# Minibinder mutants against an HK97-gp10 tail component

The target is the bacteriophage HK97-gp10 tail component from Acidovorax.

Target sequence: MSEQSLYDASIAALEQCISDLYDQAHEVSDSYMSFVDGVEGSAKGWQSRSTLQLSCTRKGNHLDLKWTGVRWFGKQSARTSIRVHIAKNATTLGYTEDKLKVFAKEWEIAEVMKAEQKLQVIRRQARHIVKAIISVRNAIKVAKANPGDSTLADDETDSE

Starting minibinder, the first reference: NNSYGFYINVRLDFKSLKGLTILKLFEKISKIFETEDEEDIKLISLIKGYEFYDDKRELIIYPKEPLSDDQQKRMEDLFMKYLQ

Backbone model:
């Protein structure tokens, strides 16, 4: 069997790992949203509703598991809002309680942090899998390079 | 992902405000939306939406229609007046 087909099969398996992590992230999101929907189903008025949103999206092998908040401003007759992309720690890949509680209602803080703890692990796993995919793609590029072609450089990012 | 459907004429960088908590920053922003100045209200009425990127300390303003150069400058001045 060819080197290329084996490398392609390895990438496909790693991409399946990303898809499995994405499914796990959606399970976390669904659990959190079910909790929120349950509480908000008995809530009265818009002011008791959560202003924190969790979204789980992907672009290729990049998982974007993010919290955003909504901040309302102005008088009741002329309210406006700002969508806030909450800062995530670049090293831990997690959101802190201090940043999330700006938007979370008291009744959801525990569930928000429960969800975020699981998502942070998923983000860290995904980062390692993406690095593995990049490494295998670099091996393929070396196999295709002409001897002595020094103009090719290894990729440091997922180009998919 | 509705950000691609907005016009992006104004992008404000708040690095000079890096010492503020996000709650203090929101306090400053709230005064803009509570204005009773007729000219400020007219400018605000041109805006479709807002996004704030806390890691970059960047406010993005999405107008309903593309702003003229004059409108953009006046919009920038308005927001900077309240956020300095």
């Amino acid at each position: 069997m060819s080197e290329q087909s084996l490398y392609d099969a390895s990438i496909a398996a790693l991409e399946q790992c990303i898809s499995d992590l994405y499914d796990q992230a959606h399970e976390v999101s669904d659990s959190y949203m079910s909790f929120v929907d349950g509480v908000e189903g008995s809530a009265k008025g818009w002011q008791s509703r959560s202003t924190l949103q969790l979204s789980c999206t992907r672009k290729g092998n990049h998982l974007d598991l993010k919290w955003t908040g909504v901040r309302w401003f102005g008088k009741q007759s002329a309210r406006t809002s700002i969508r806030v992309h909450i800062a995530k720690n670049a090293t831990t890949l997690g959101y802190t309680e201090d940043k999330l509680k700006v938007f979370a209602k008291e009744w959801e803080i525990a569930e928000v942090m429960k969800a975020e703890q699981k998502l942070q692990v998923i983000r860290r796993q995904a980062r390692h899998i993406v690095k593995a995919i990049i490494s295998v793609r670099n091996a393929i590029k070396v196999a295709k390079a002409n001897p002595g072609d020094s103009t090719l450089a290894d990729d440091e990012t997922d180009s998919e | 992902n509705n950000s691609y459907g907005f016009y992006i004429n104004v992008r404000l960088d708040f690095k000079s405000l890096k010492g503020l908590t996000i709650l203090k920053l929101f306090e400053k922003i709230s005064k803009i939306f509570e204005t009773e100045d007729e000219e400020d209200i007219k400018l605000i009425s041109l805006i479709k939406g807002y996004e704030f990127y806390d890691d970059k300390r960047e406010l993005i303003i999405y107008p309903k229609e593309p702003l003229s150069d004059d409108q953009q400058k006046r919009m920038e001045d308005l927001f900077m007046k309240y956020l300095q």

All structures and changes in binding here are computed, not measured.

## The binder's helix, strand and loop

The first mutant combines F26Q and F52E. The binder's F26, in helix 1, rests against target R71, F73, V84 and F103. Its F52, in strand 2, touches target V84 and forms backbone hydrogen bonds with R83 and H85. Computed binding goes down sharply, and no reliable complex emerges. Replacing two rings with polar groups probably costs hydrophobic packing, though their effects cannot be separated.

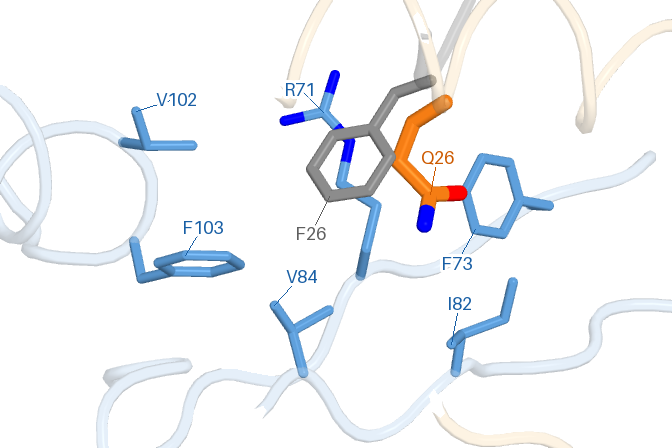
F26Q laid onto the reference pose, with the old side chain gray, the new one orange and target residues, including R71, F73, V84 and F103, blue. Only one of the repeated predictions is pictured each time, with dashes for its possible hydrogen bonds; only those that persist from model to model count as bonds in the text.

F26E is next paired with F33M, which alters a helix residue lying against target F73, T80 and I82. The predicted effect is strongly negative, leaving the binder's placement uncertain. A charge in the largely nonpolar surroundings of position 26 is one plausible cause.

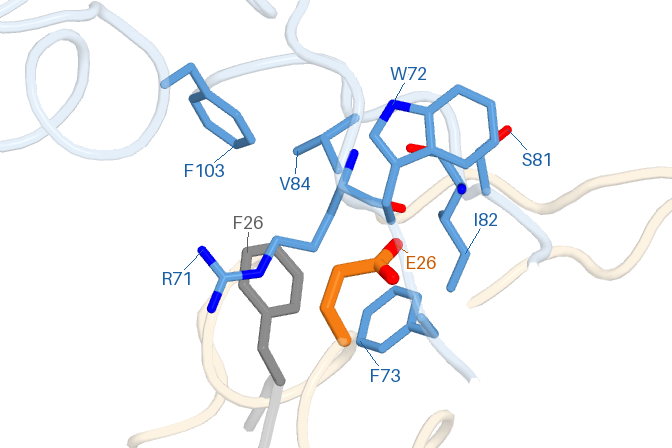
F26E laid onto the reference pose near target R71, F73, V84 and F103.

D54H changes the loop after strand 2, where D54 makes a backbone hydrogen bond with target H85, touches A87 and forms a salt bridge with K99. This mutant is expected to be a much weaker binder. Its contacts cannot be assigned, but a bulkier, mostly neutral histidine is unlikely to replace aspartate as a partner for lysine.

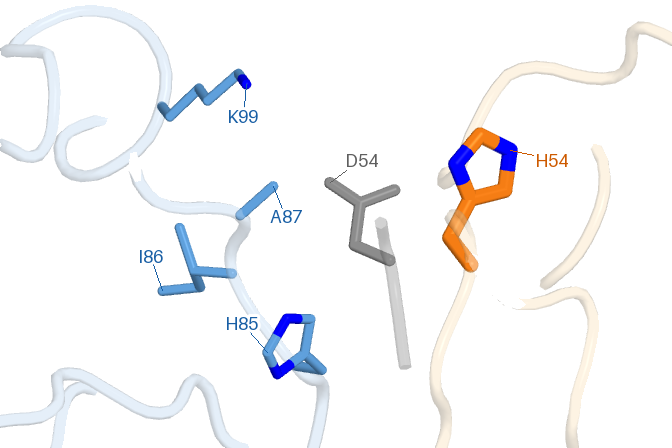
D54H beside target H85, I86, A87 and K99.

S30E and Y50H come together. S30 touches target F73, while Y50 lies on target I82 and pairs its backbone with R83. Computed binding goes up, and this mutant becomes the reference, carrying both mutations forward. E30 forms a salt bridge with target R71. H50 keeps the tyrosine's contacts, reaches target T80 and adds hydrogen bonds to the backbone of S81. The binder's F26 and F52 also gain contact with target I82. The new charge pair, the longer strand pairing or both could be responsible.

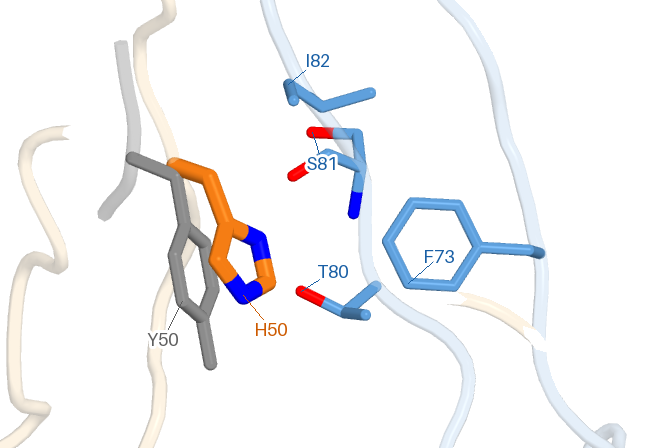
Y50H among target F73, T80, S81 and I82.

## Packing along and beside helix 1

L23I and Y53Q alter residues that lean on target V102 and H85, respectively. The predicted effect is large and negative, with no dependable bound structure. Isoleucine branches near the backbone and may fit the helix less well, while glutamine lacks a ring to lay against histidine. Either could contribute.

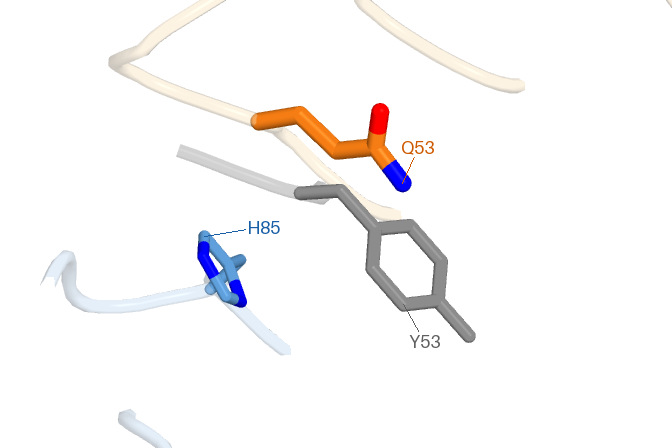
Y53Q next to target H85.

F26Q now appears alone, in a reference where F26 touches target R71, I82, V84 and F103. Computed binding falls steeply, and the binder has no clear placement. Here the loss belongs to one mutation, suggesting that a polar amide is a poor cover for this patch.

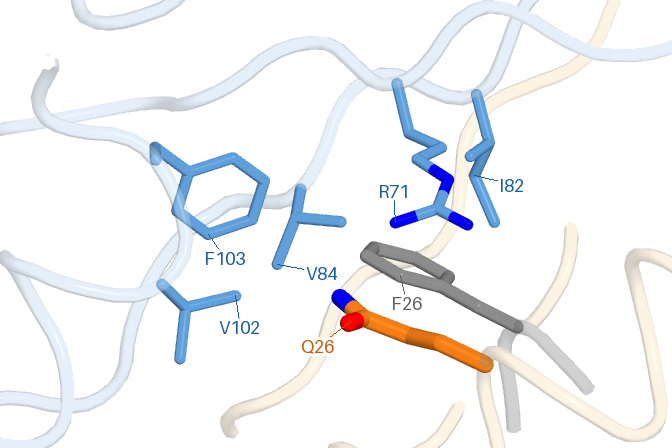
F26Q laid onto the reference pose among target R71, I82, V84 and F103.

I29Q is combined with D54T. I29 contacts target F73, while D54 touches target I86 and A87, bonds to the backbones of H85 and A87, and pairs with K99. A far weaker binder is expected, and its geometry is unresolved. Losing both a nonpolar side chain and a negative charge may loosen two parts of the interface at once.

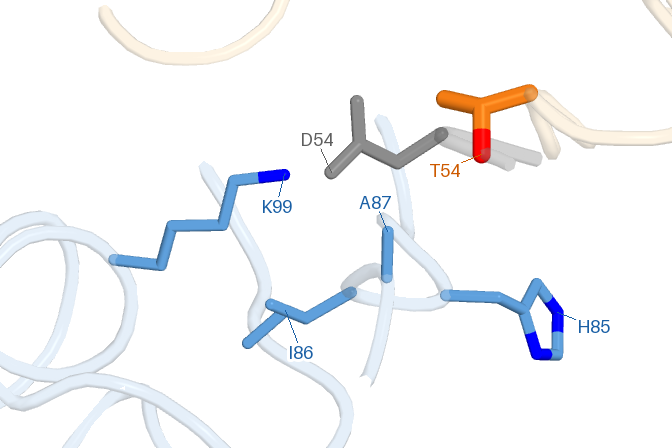
D54T laid onto the reference pose by target H85, I86, A87 and K99.

F33I and Y53N replace two aromatic residues, the first touching target T80 and the second target H85. Computed binding drops far below that of the reference. No trustworthy contacts are available, but the shorter side chains may fail to reach the surfaces that the rings cover.

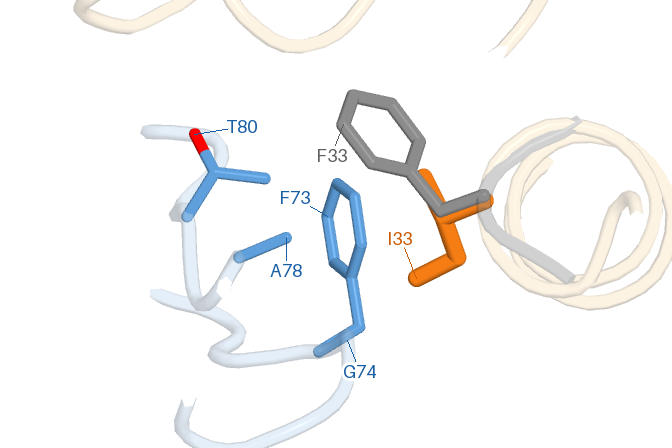
F33I laid onto the reference pose near target F73, G74, A78 and T80.

## The binder's strands and connecting loop

L59V shortens a residue in strand 3 that only grazes target I82. The predicted effect is negative. V59 makes no consistent contact with the target. So marginal a contact hardly explains the result, and altered packing within the binder may play a part.

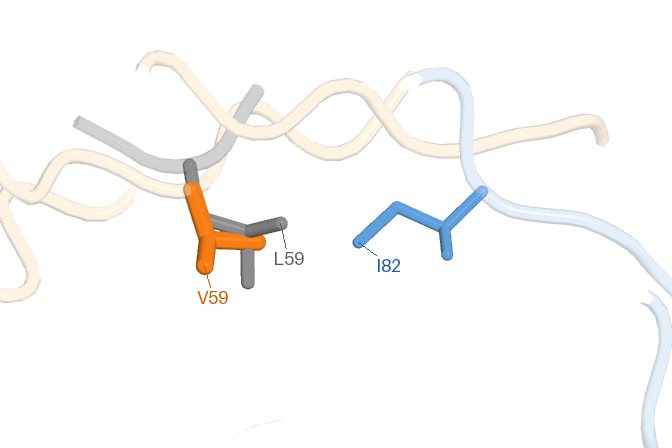
L59V near target I82.

D54T on its own replaces the aspartate that pairs with target K99 and sits against I86 and A87. Computed binding goes down markedly. T54 still hydrogen bonds to the backbones of target H85 and A87, but loses the salt bridge and the packing. Nearby, the binder's Y53 gains a hydrogen bond to target H85 as its E51 loses one. Together with D54H, this suggests that aspartate's charge and fit matter beyond the backbone bonds.

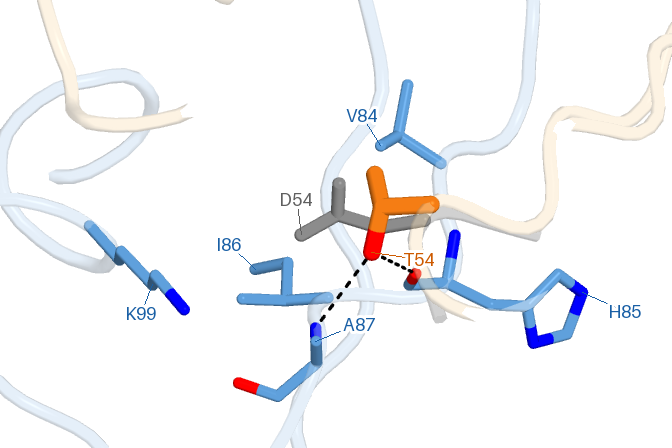
D54T with target V84, H85, I86, A87 and K99.

E51A and F52S change neighbors in strand 2. E51 hydrogen bonds to target H85, while F52 covers target I82 and V84 and pairs its backbone with R83 and H85. The mutant is expected to bind much more weakly, and no convincing complex forms. Serine can make the same backbone bonds in principle, so the lost side chains are the likelier cause.

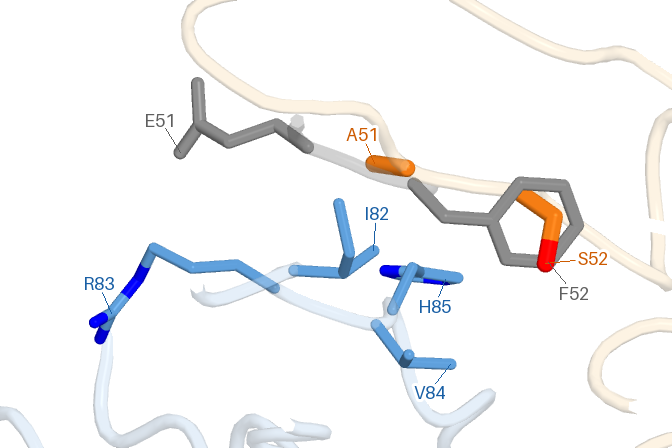
F52S and E51A alongside target I82, R83, V84 and H85.

## Contacts around target T80 and I82

L23I returns with H50R. L23 touches target V102, and H50 sits against target T80 and I82 while bonding to the backbones of S81 and R83. The predicted effect is strongly negative, with the docking left undefined. A long, charged arginine may fit poorly in place of histidine, but L23I could also account for the loss.

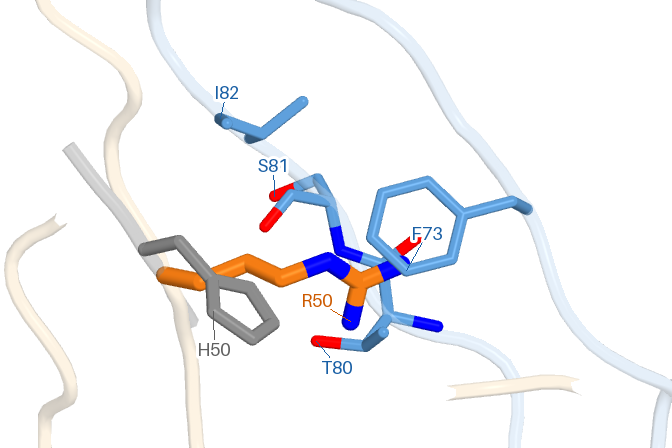
H50R laid onto the reference pose near target F73, T80, S81 and I82.

F33L alone changes the helix residue that meets target T80. Computed binding declines steeply, and the modelled arrangement is unreliable. Since leucine is also hydrophobic, this position seems to need the reach or flat face of phenylalanine.

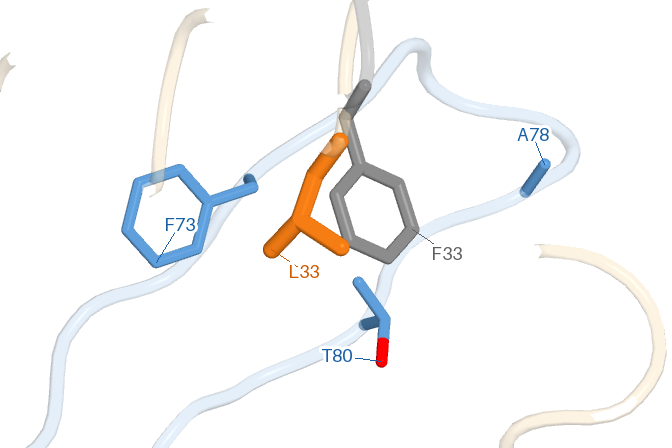
F33L beside target F73, A78 and T80.

L25R and F26P alter adjacent helix residues. L25 just brushes target I82, whereas F26 lies against target R71, I82, V84 and F103. The prediction is for a much weaker binder with no settled position. Proline lacks the backbone hydrogen that a helix uses for bonding, and arginine may disturb nonpolar packing, so the fold itself could suffer.

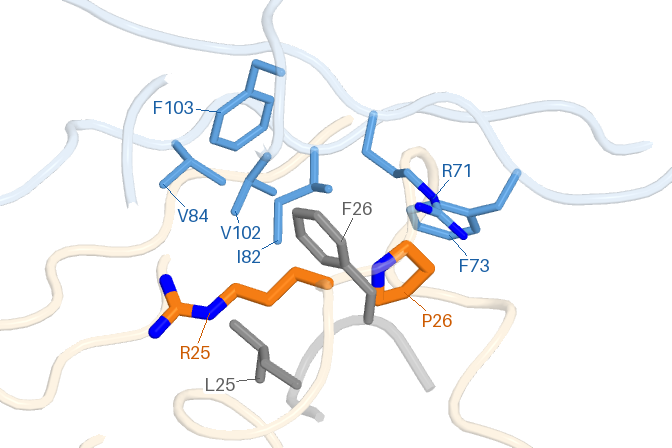
F26P and L25R laid onto the reference pose near target R71, I82, V84 and F103.

F26D replaces the same ring, while F33V replaces the one touching target T80. There is a large negative predicted effect, and the contacts remain unknown. Both mutations are suspect, since aspartate brings charge to a nonpolar site and valine is shorter even than the leucine of F33L.

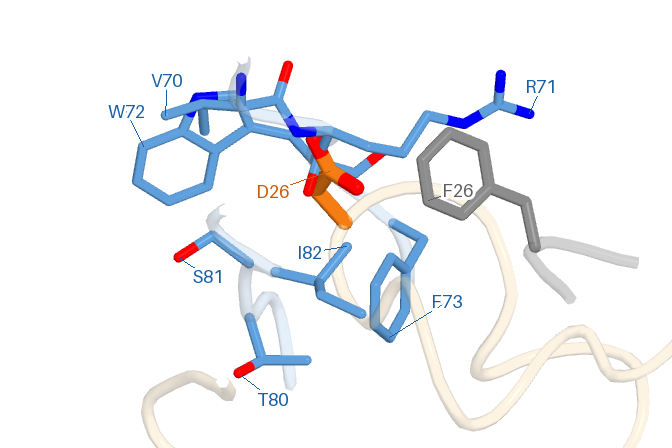
F26D laid onto the reference pose by target R71, W72, F73 and I82.

## The loop edge and the helix face

F33S accompanies D55M. F33 contacts target T80, and the loop residue D55 skims target H85 and A87. Computed binding goes down greatly, without a credible bound structure. Given the result for F33L, losing the ring may be explanation enough, and the effect of D55M is unknown.

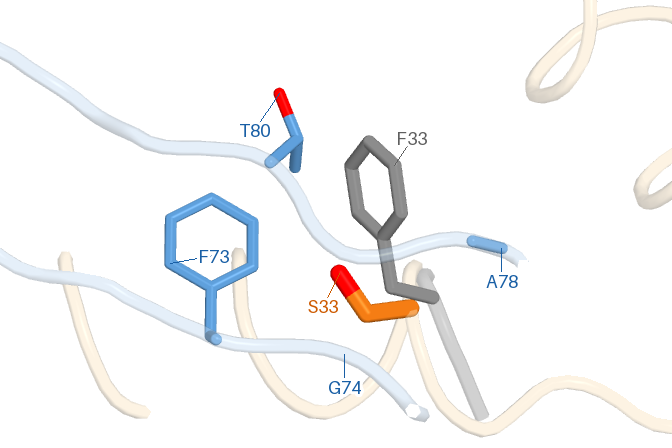
F33S laid onto the reference pose near target F73, G74, A78 and T80.

Y53T and D55G replace the tyrosine resting on target H85 and the aspartate at the fringe of H85 and A87. This mutant is expected to be a far weaker binder. T53 makes only glancing contact with target H85, as does G55 with target A87. Reduced cover of the histidine and a more flexible loop are both plausible reasons.

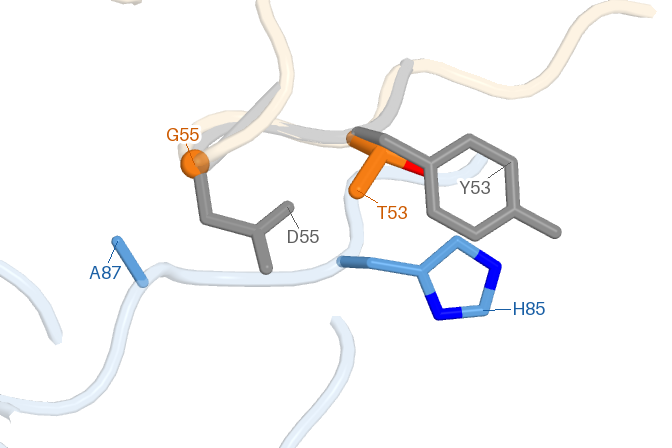
D55G and Y53T next to target H85 and A87.

F26L puts leucine in place of the ring that touches target R71, I82, V84 and F103. The predicted effect is positive, and the mutant becomes the reference. L26 keeps all of those contacts except V84, and the binder's I22 gains contact with target K99. Unlike glutamine, glutamate, aspartate or proline, leucine is both nonpolar and well suited to a helix. Its smaller size may let the helix settle more comfortably.

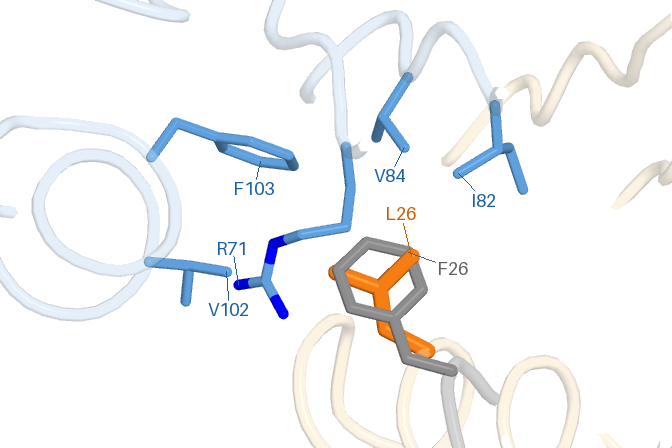
F26L among target R71, I82, V84, V102 and F103.

## What the target wants from a binder

The best design carries F26L, S30E and Y50H, and its computed binding is far above that of the start.

Final sequence: NNSYGFYINVRLDFKSLKGLTILKLLEKIEKIFETEDEEDIKLISLIKGHEFYDDKRELIIYPKEPLSDDQQKRMEDLFMKYLQ

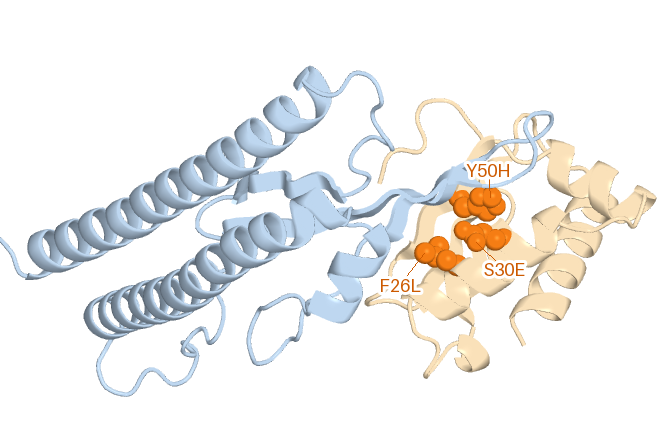
The final complex, with the target pale blue, the binder pale orange and the side chains changed by F26L, S30E and Y50H as orange spheres.

The predictions favor a binder helix with a nonpolar face, made of I22, L23, L26, I29 and F33, over target F73, T80, I82, V84, V102 and F103. Leucine is preferred to phenylalanine at position 26, yet the reverse holds at 33, so shape appears to count alongside hydrophobicity.

They also favor a binder strand paired with the backbone of target S81, R83 and H85. Here the binder's F52 covers target V84 and its Y53 covers target H85, although the case for these rings rests on double mutants. Likewise, binder H50 and E30, the latter facing target R71, are supported only as a pair. In the binder's loop, aspartate is favored at 54, opposite target K99.

The predictions argue against polar side chains at binder position 26, and probably charged ones or proline too. They also disfavor removing the ring at 33, replacing the acid at 54 with histidine or threonine, and shortening L59 to valine.